Researcher: The target is a bacterial response regulatory domain-containing protein: MSVVLIVEDNDKNMKLARDVLQAKGYSTLEAVTGEDGVRIAKEQCPDLVLMDIQLPGISGIDALKALRSDAQTAKIPVAALTASVTPTDRSQIAAAGFDAFLSKPINLKEFLETVKRLTEGERA
The starting minibinder is: SKVEELLEELEKLLSNYPDPGEAFLRFKKIVEELLEAGKDEEVDDRFFSAMVKFMLEVVDNMDDEDEEVLDDFQNLMYELEDAFMDQ

In silico complex, binder last:
Amino acid sequence: MSVVLIVEDNDKNMKLARDVLQAKGYSTLEAVTGEDGVRIAKEQCPDLVLMDIQLPGISGIDALKALRSDAQTAKIPVAALTASVTPTDRSQIAAAGFDAFLSKPINLKEFLETVKRLTEGERA
Amino acid sequence: SKVEELLEELEKLLSNYPDPGEAFLRFKKIVEELLEAGKDEEVDDRFFSAMVKFMLEVVDNMDDEDEEVLDDFQNLMYELEDAFMDQ
């Protein structure tokens, strides 16, 4: 069973992601700050992190950098969640090294396809 | 009760695997009736869980040309959340 860490500070967005992933058979972990997301990822080593870019405390980009700097978490796939996708924002997100990019509000088909790909891609 | 009747109707939609467009119209009617009935505790995780389950059945069985119907379902779910989760 794949474990997905959801790092999101909005209750409605968290609930949707949780409910959808659990209905598809994933286990979920939750964090509402980037700092807690990094801590939980180090402690639990999830198979995927869904990381909101705009978080209280450190940003999702800073949280990604922290995950990549630790050998225990450096290879965990991380998908960015973003509410606004200006050309500048997309360039910054791509340069940061996220493994995928999902817009909010989530598109369920793209969301589930991406989660499946990132949680299953390591077996290839 | 009216809420229980609407739950039964939603479960029937799940059981019968309807045409996505028809399913949306019936689902939209259910949500509109819930919104008119006003807030109560019975419009909680049961409705949200059934809605998620239905949307996932649609995702599993739709092709790309039905994506607009899925968007319509998600928008209705957000309207229900706004009405019943922000109290």

Modeller: All structures here are computed, and the effect of each substitution is inferred from those predictions rather than measured.

Researcher: Suppose I claim the L70F variant binds better than the starting design. Do you agree?

Modeller: I disagree; predicted binding is about equal. Leucine and phenylalanine both rest against target L108 from the binder's fourth helix, so the larger ring seems to add little. The starting design remains the current lead.

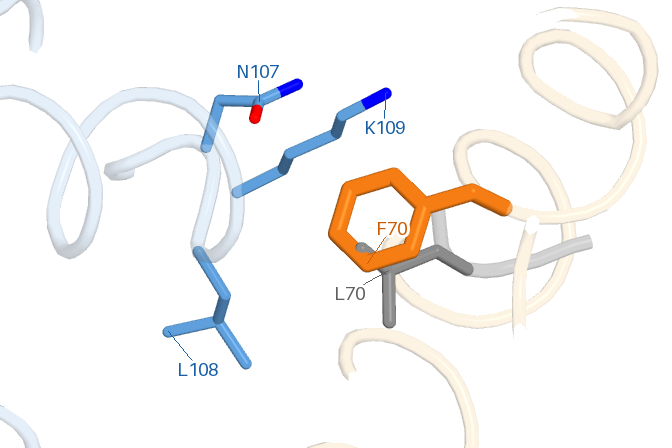
L70F near target N107, L108 and K109, with the old side chain gray, the new one orange and the target's residues blue. The close-ups each come from a single predicted structure, whose polar contacts are dashed; a bond that most other predictions lack is treated as absent in the text.

Researcher: Does Q74K reduce affinity?

Modeller: Yes, predicted affinity decreases. Q74, in helix 4, hydrogen-bonds to the backbone of target I106 and L108. A lysine side chain can donate hydrogen bonds but cannot accept them, so it may be a poor stand-in for the amide. The variant has no reliable placement on the target.

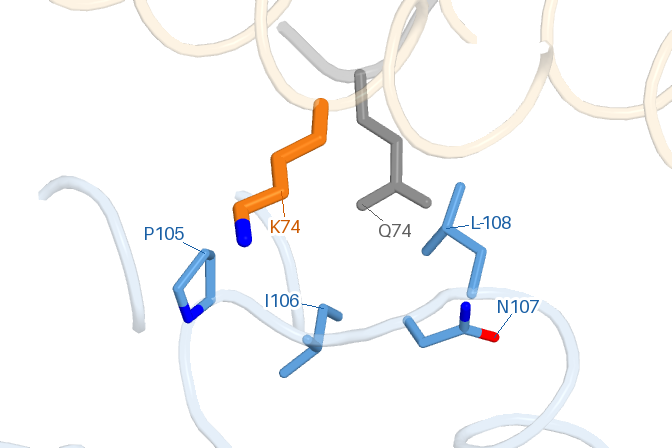
Q74K overlaid on the earlier pose, beside target P105, I106, N107 and L108.

Researcher: Is binding lower or higher after L56K?

Modeller: Lower, in the prediction. L56, in helix 3, lies against target A23 and K24. The variant's position is uncertain, but putting a positive charge beside the target's lysine plausibly spoils a nonpolar contact.

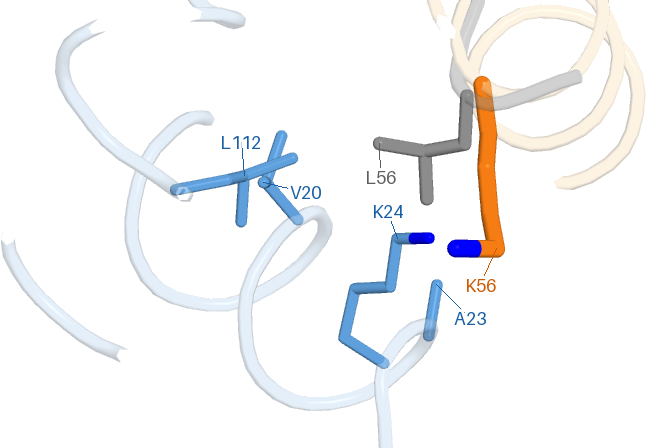
L56K overlaid on the earlier pose, beside target V20, A23, K24 and L112.

Researcher: What happens to binding with D64N?

Modeller: It is predicted to stay put, so the current lead stands. The binder's loop residue D64 forms a salt bridge with target K109, while the neutral asparagine makes no lasting contact. That bridge appears dispensable.

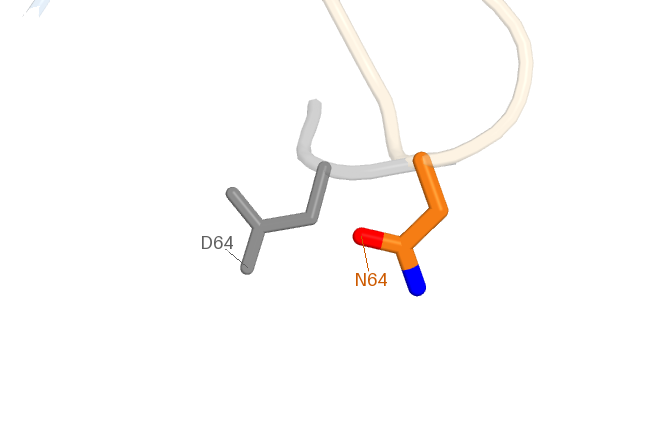
D64N, with the old binder overlaid on the new pose and no target residue close enough to draw.

Researcher: Should M55R, D60W, Y78R and D86E go into affinity maturation together?

Modeller: No; they are predicted to undermine binding, and no dependable pose emerges. Binder M55 and Y78 cover target L108 and L16, nonpolar partners ill suited to arginine. Tryptophan cannot keep D60's salt bridge to target K24, while D86 only grazes target K12. No single substitution can be blamed.

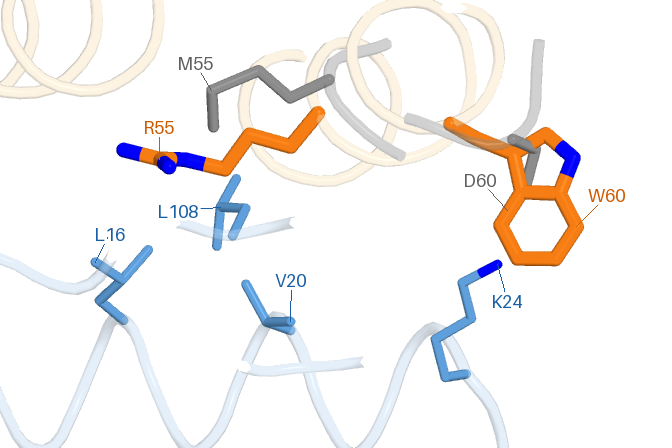
D60W and M55R overlaid on the earlier pose, near target L16, V20, K24 and L108.

Researcher: Would you agree that L56K, E67R, M85I and D86S improve on the current lead?

Modeller: No, this variant is predicted to bind worse, with an unresolved pose. L56K is unfavorable alone and could account for that. The effects of replacing M85, which lies on target K15, and the marginal contacts E67 and D86 remain unknown.

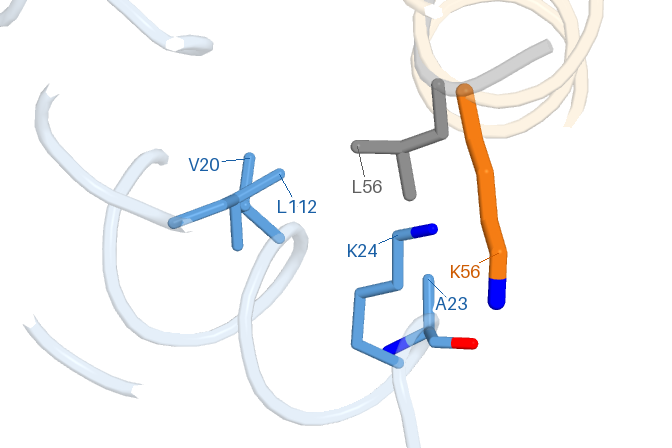
L56K overlaid on the earlier pose, with target V20, A23, K24 and L112.

Researcher: Do D64E, E67S, L70D and Q74N reduce affinity?

Modeller: Yes, computed affinity falls, and the binder cannot be placed with confidence. L70D puts a charge where leucine meets target L108, and Q74N shortens a side chain that bonds to the target's backbone. The charge is a plausible culprit, but the four effects cannot be separated.

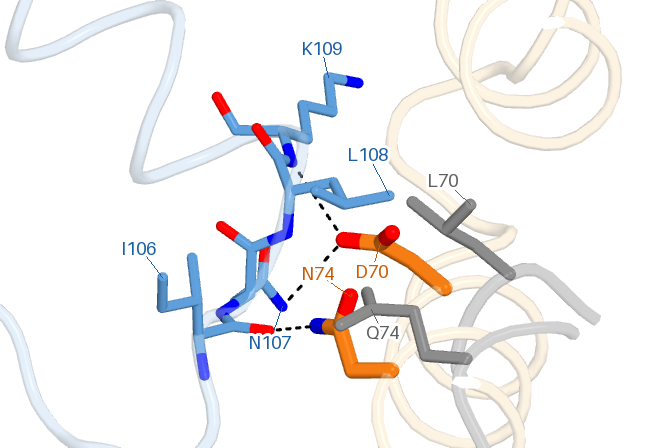
Q74N and L70D near target I106, N107, L108 and K109.

Researcher: Is binding lower or higher after L7V?

Modeller: Much higher, by prediction, and this becomes the current lead. Neither leucine nor valine at this helix 1 position has a steady target contact. Elsewhere, binder F48 gains contact with target L16, V59 with L108, and Y78 hydrogen-bonds to the I106 backbone. Binder Q74 loses its bond to that residue, and L56 leaves target K24. The smaller side chain may let the helices settle differently, though the contacts don't show how.

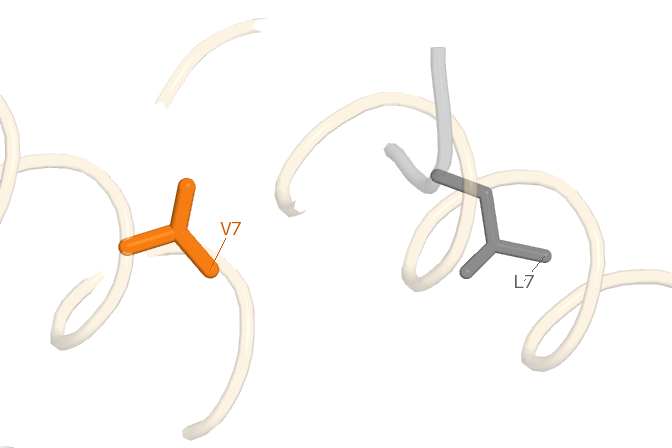
L7V, with the old binder overlaid on the new pose and no target residue close enough to draw.

Researcher: What happens with V59Q, D63G, Y78F and E81F?

Modeller: Predicted binding drops steeply, leaving no trustworthy pose. Y78F removes the hydroxyl that can bond to the target's I106 backbone, and V59Q puts a polar group against target L108 and K109. Either could matter, as could replacing D63 and E81, though they scarcely reach the target.

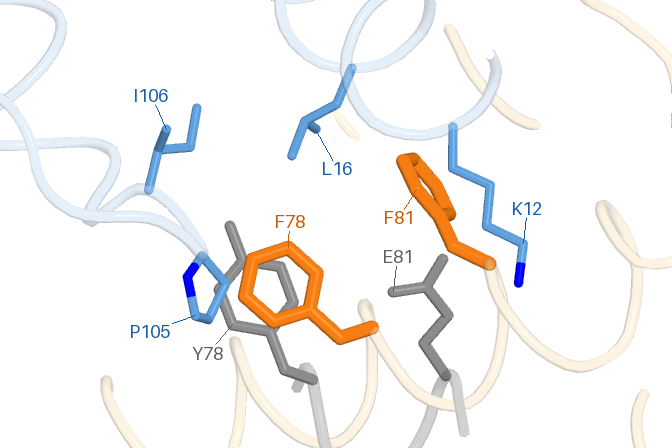
Y78F and E81F near target K12, L16, P105 and I106.

Researcher: Should F48Q go into affinity maturation?

Modeller: Yes; it is predicted to boost binding and joins L7V in the current lead. In helix 3, F48 lies across target K15, L16 and D19. Glutamine keeps the K15 contact and adds a hydrogen bond to the target's K12 backbone, although binder Q74 stops packing against target L108. An amide may suit this charged patch better than a ring.

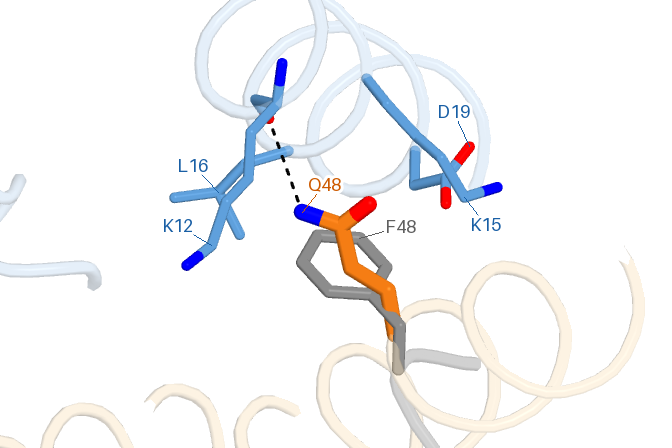
F48Q among target K12, K15, L16 and D19.

Researcher: I claim Q74L is a better binder than the current lead. Agree or disagree?

Modeller: Disagree; it is predicted to bind far worse. Leucine touches target N107 and L108 but cannot make glutamine's hydrogen bond to the L108 backbone. Binder V59 also loses target K109. Nonpolar contact apparently cannot replace that bond.

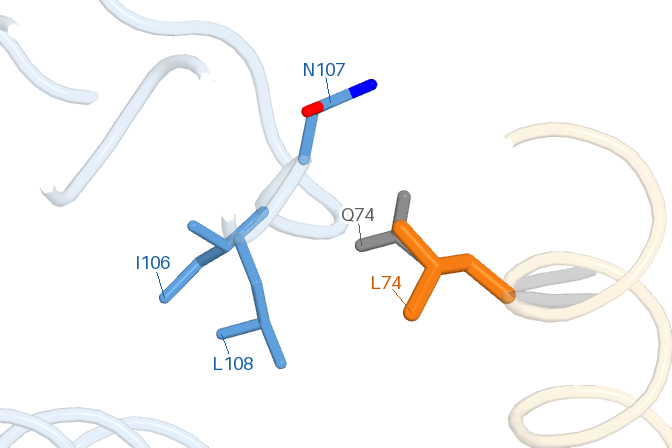
Q74L beside target I106, N107 and L108.

Researcher: Does L25D reduce affinity?

Modeller: Yes, predicted affinity falls sharply and the pose becomes uncertain. L25, in helix 2, has no stable target contact, so the interface doesn't explain this. Aspartate may disrupt the packing between the binder's helices.

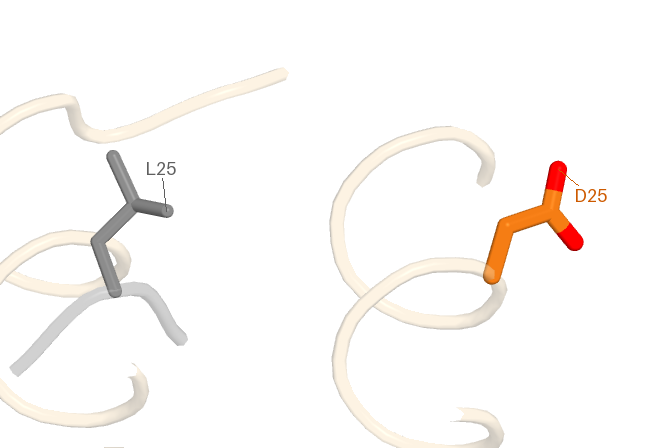
L25D overlaid on the earlier pose, with no target residue close enough to draw.

Researcher: Is binding lower or higher after D45Q, L56P, Q74H and D82F?

Modeller: Far lower in the model, with no convincing pose. Proline could break helix 3 where L56 meets target V20. The variant also replaces the amide at binder position 74 and removes acids facing target K15 and K12. Any of these might contribute.

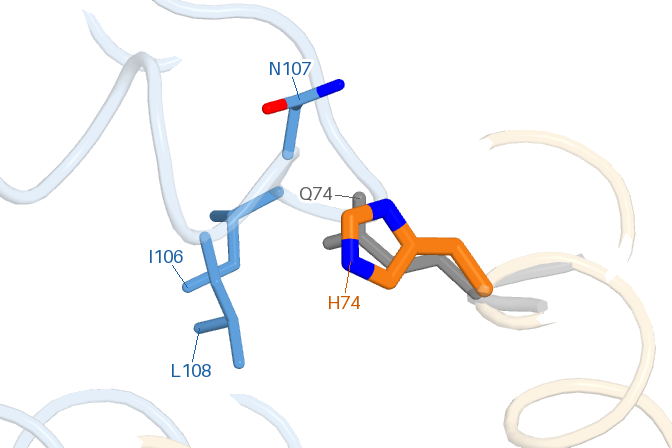
Q74H overlaid on the earlier pose, beside target I106, N107 and L108.

Researcher: What happens with Q48F, V52I, Q74M and E81Q?

Modeller: Binding is expected to go down greatly. Q48F undoes the earlier gain, and methionine at 74 loses the hydrogen bond to target L108. Binder I52 keeps valine's contacts with target D19 and V20. Q81 gains a bond to the target's K12 backbone and D45 a salt bridge to K15, apparently without compensating.

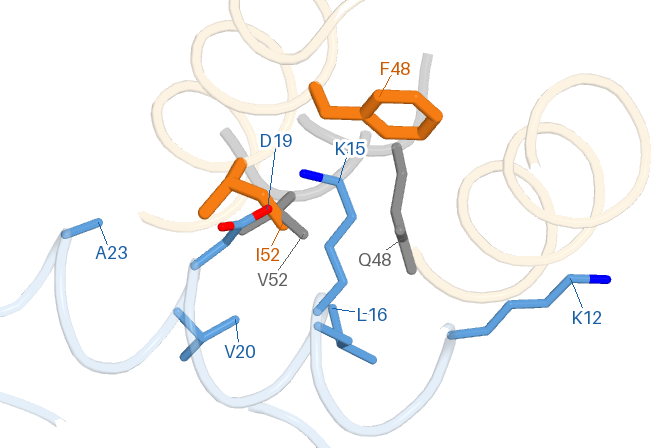
V52I and Q48F near target K12, K15, L16, D19, V20 and A23.

Researcher: Should E81W go into affinity maturation?

Modeller: No; it is predicted to weaken binding severely. Both side chains contact target K12 from helix 4, but tryptophan is bulky and uncharged. Despite some new packing elsewhere, binder Q48 loses its backbone bond and V59 leaves target L108 and K109, suggesting that the ring shifts the binder.

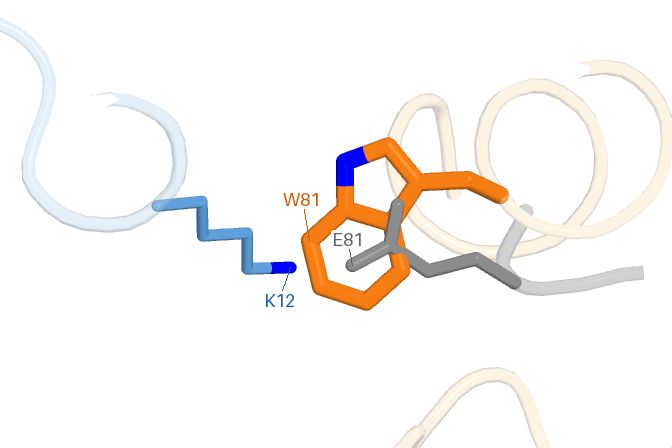
E81W beside target K12.

Researcher: Would you agree that D45E improves on the current lead?

Modeller: No, predicted binding is about equal, so it isn't kept. Either acid lies against target K15 from helix 3, and an added contact between binder L56 and target L108 makes no evident difference.

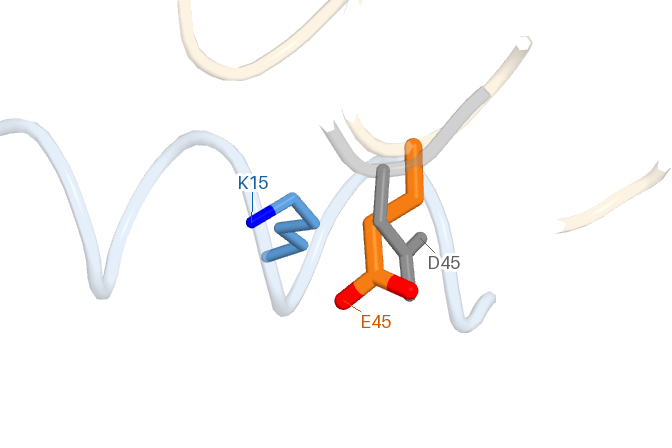
D45E beside target K15.

Researcher: Do V52I, L70F, D71N and Q74N reduce affinity?

Modeller: No, predicted affinity increases, and all four are kept. Binder I52 trades target V20 for K15 and L16 while retaining D19. F70 packs against target N107 and K109, N71 preserves the hydrogen bond to N107, and N74 bonds to the backbone of both I106 and L108. Binder D45 gains a salt bridge to target K15, while D82 loses its bridge to K12. No substitution earns the credit alone: V52I and Q74N also appear in poorer variants, and L70F by itself is neutral in the starting design.

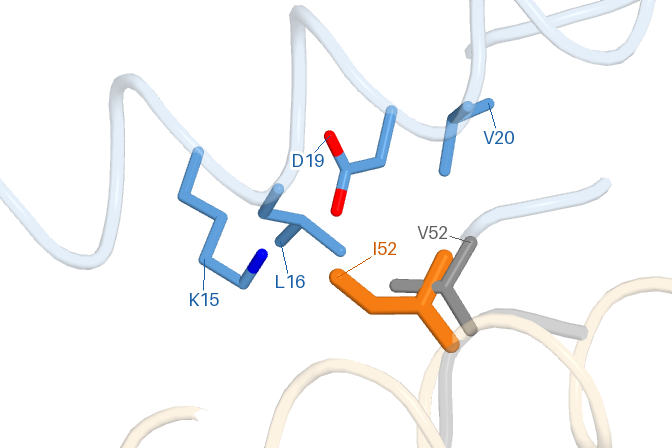
V52I among target K15, L16, D19 and V20.

Researcher: Which design is best overall?

Modeller: That last variant, carrying L7V, F48Q, V52I, L70F, D71N and Q74N. It has a confidently modelled interface and is predicted to bind far better than the start. Its sequence is: SKVEELVEELEKLLSNYPDPGEAFLRFKKIVEELLEAGKDEEVDDRFQSAMIKFMLEVVDNMDDEDEEVFNDFNNLMYELEDAFMDQ

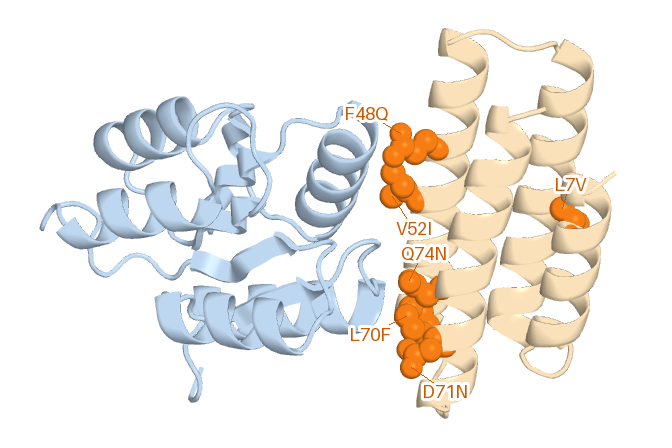
The final complex, with the target pale blue, the binder pale orange and side chains that differ from the start as orange spheres.

Researcher: What does this target want from a binder?

Modeller: The predictions favor helices 3 and 4 covering a nonpolar patch, with polar groups meeting the target's backbone. Binder I52, M55, L56, V59 and Y78 cover target L16, V20, P105 and L108. Amides are favored at binder position 48, for the target's K12 backbone, and at 74, for the I106 and L108 backbone. Y78 and N71 add hydrogen bonds to target I106 and N107. Acids at binder positions 45 and 60 pair with target K15 and K24, though neither is shown to be essential.

The predictions disfavor lysine at binder positions 56 and 74, leucine at 74 and tryptophan at 81. Away from the interface, they favor valine at 7 and keeping leucine rather than aspartate at 25.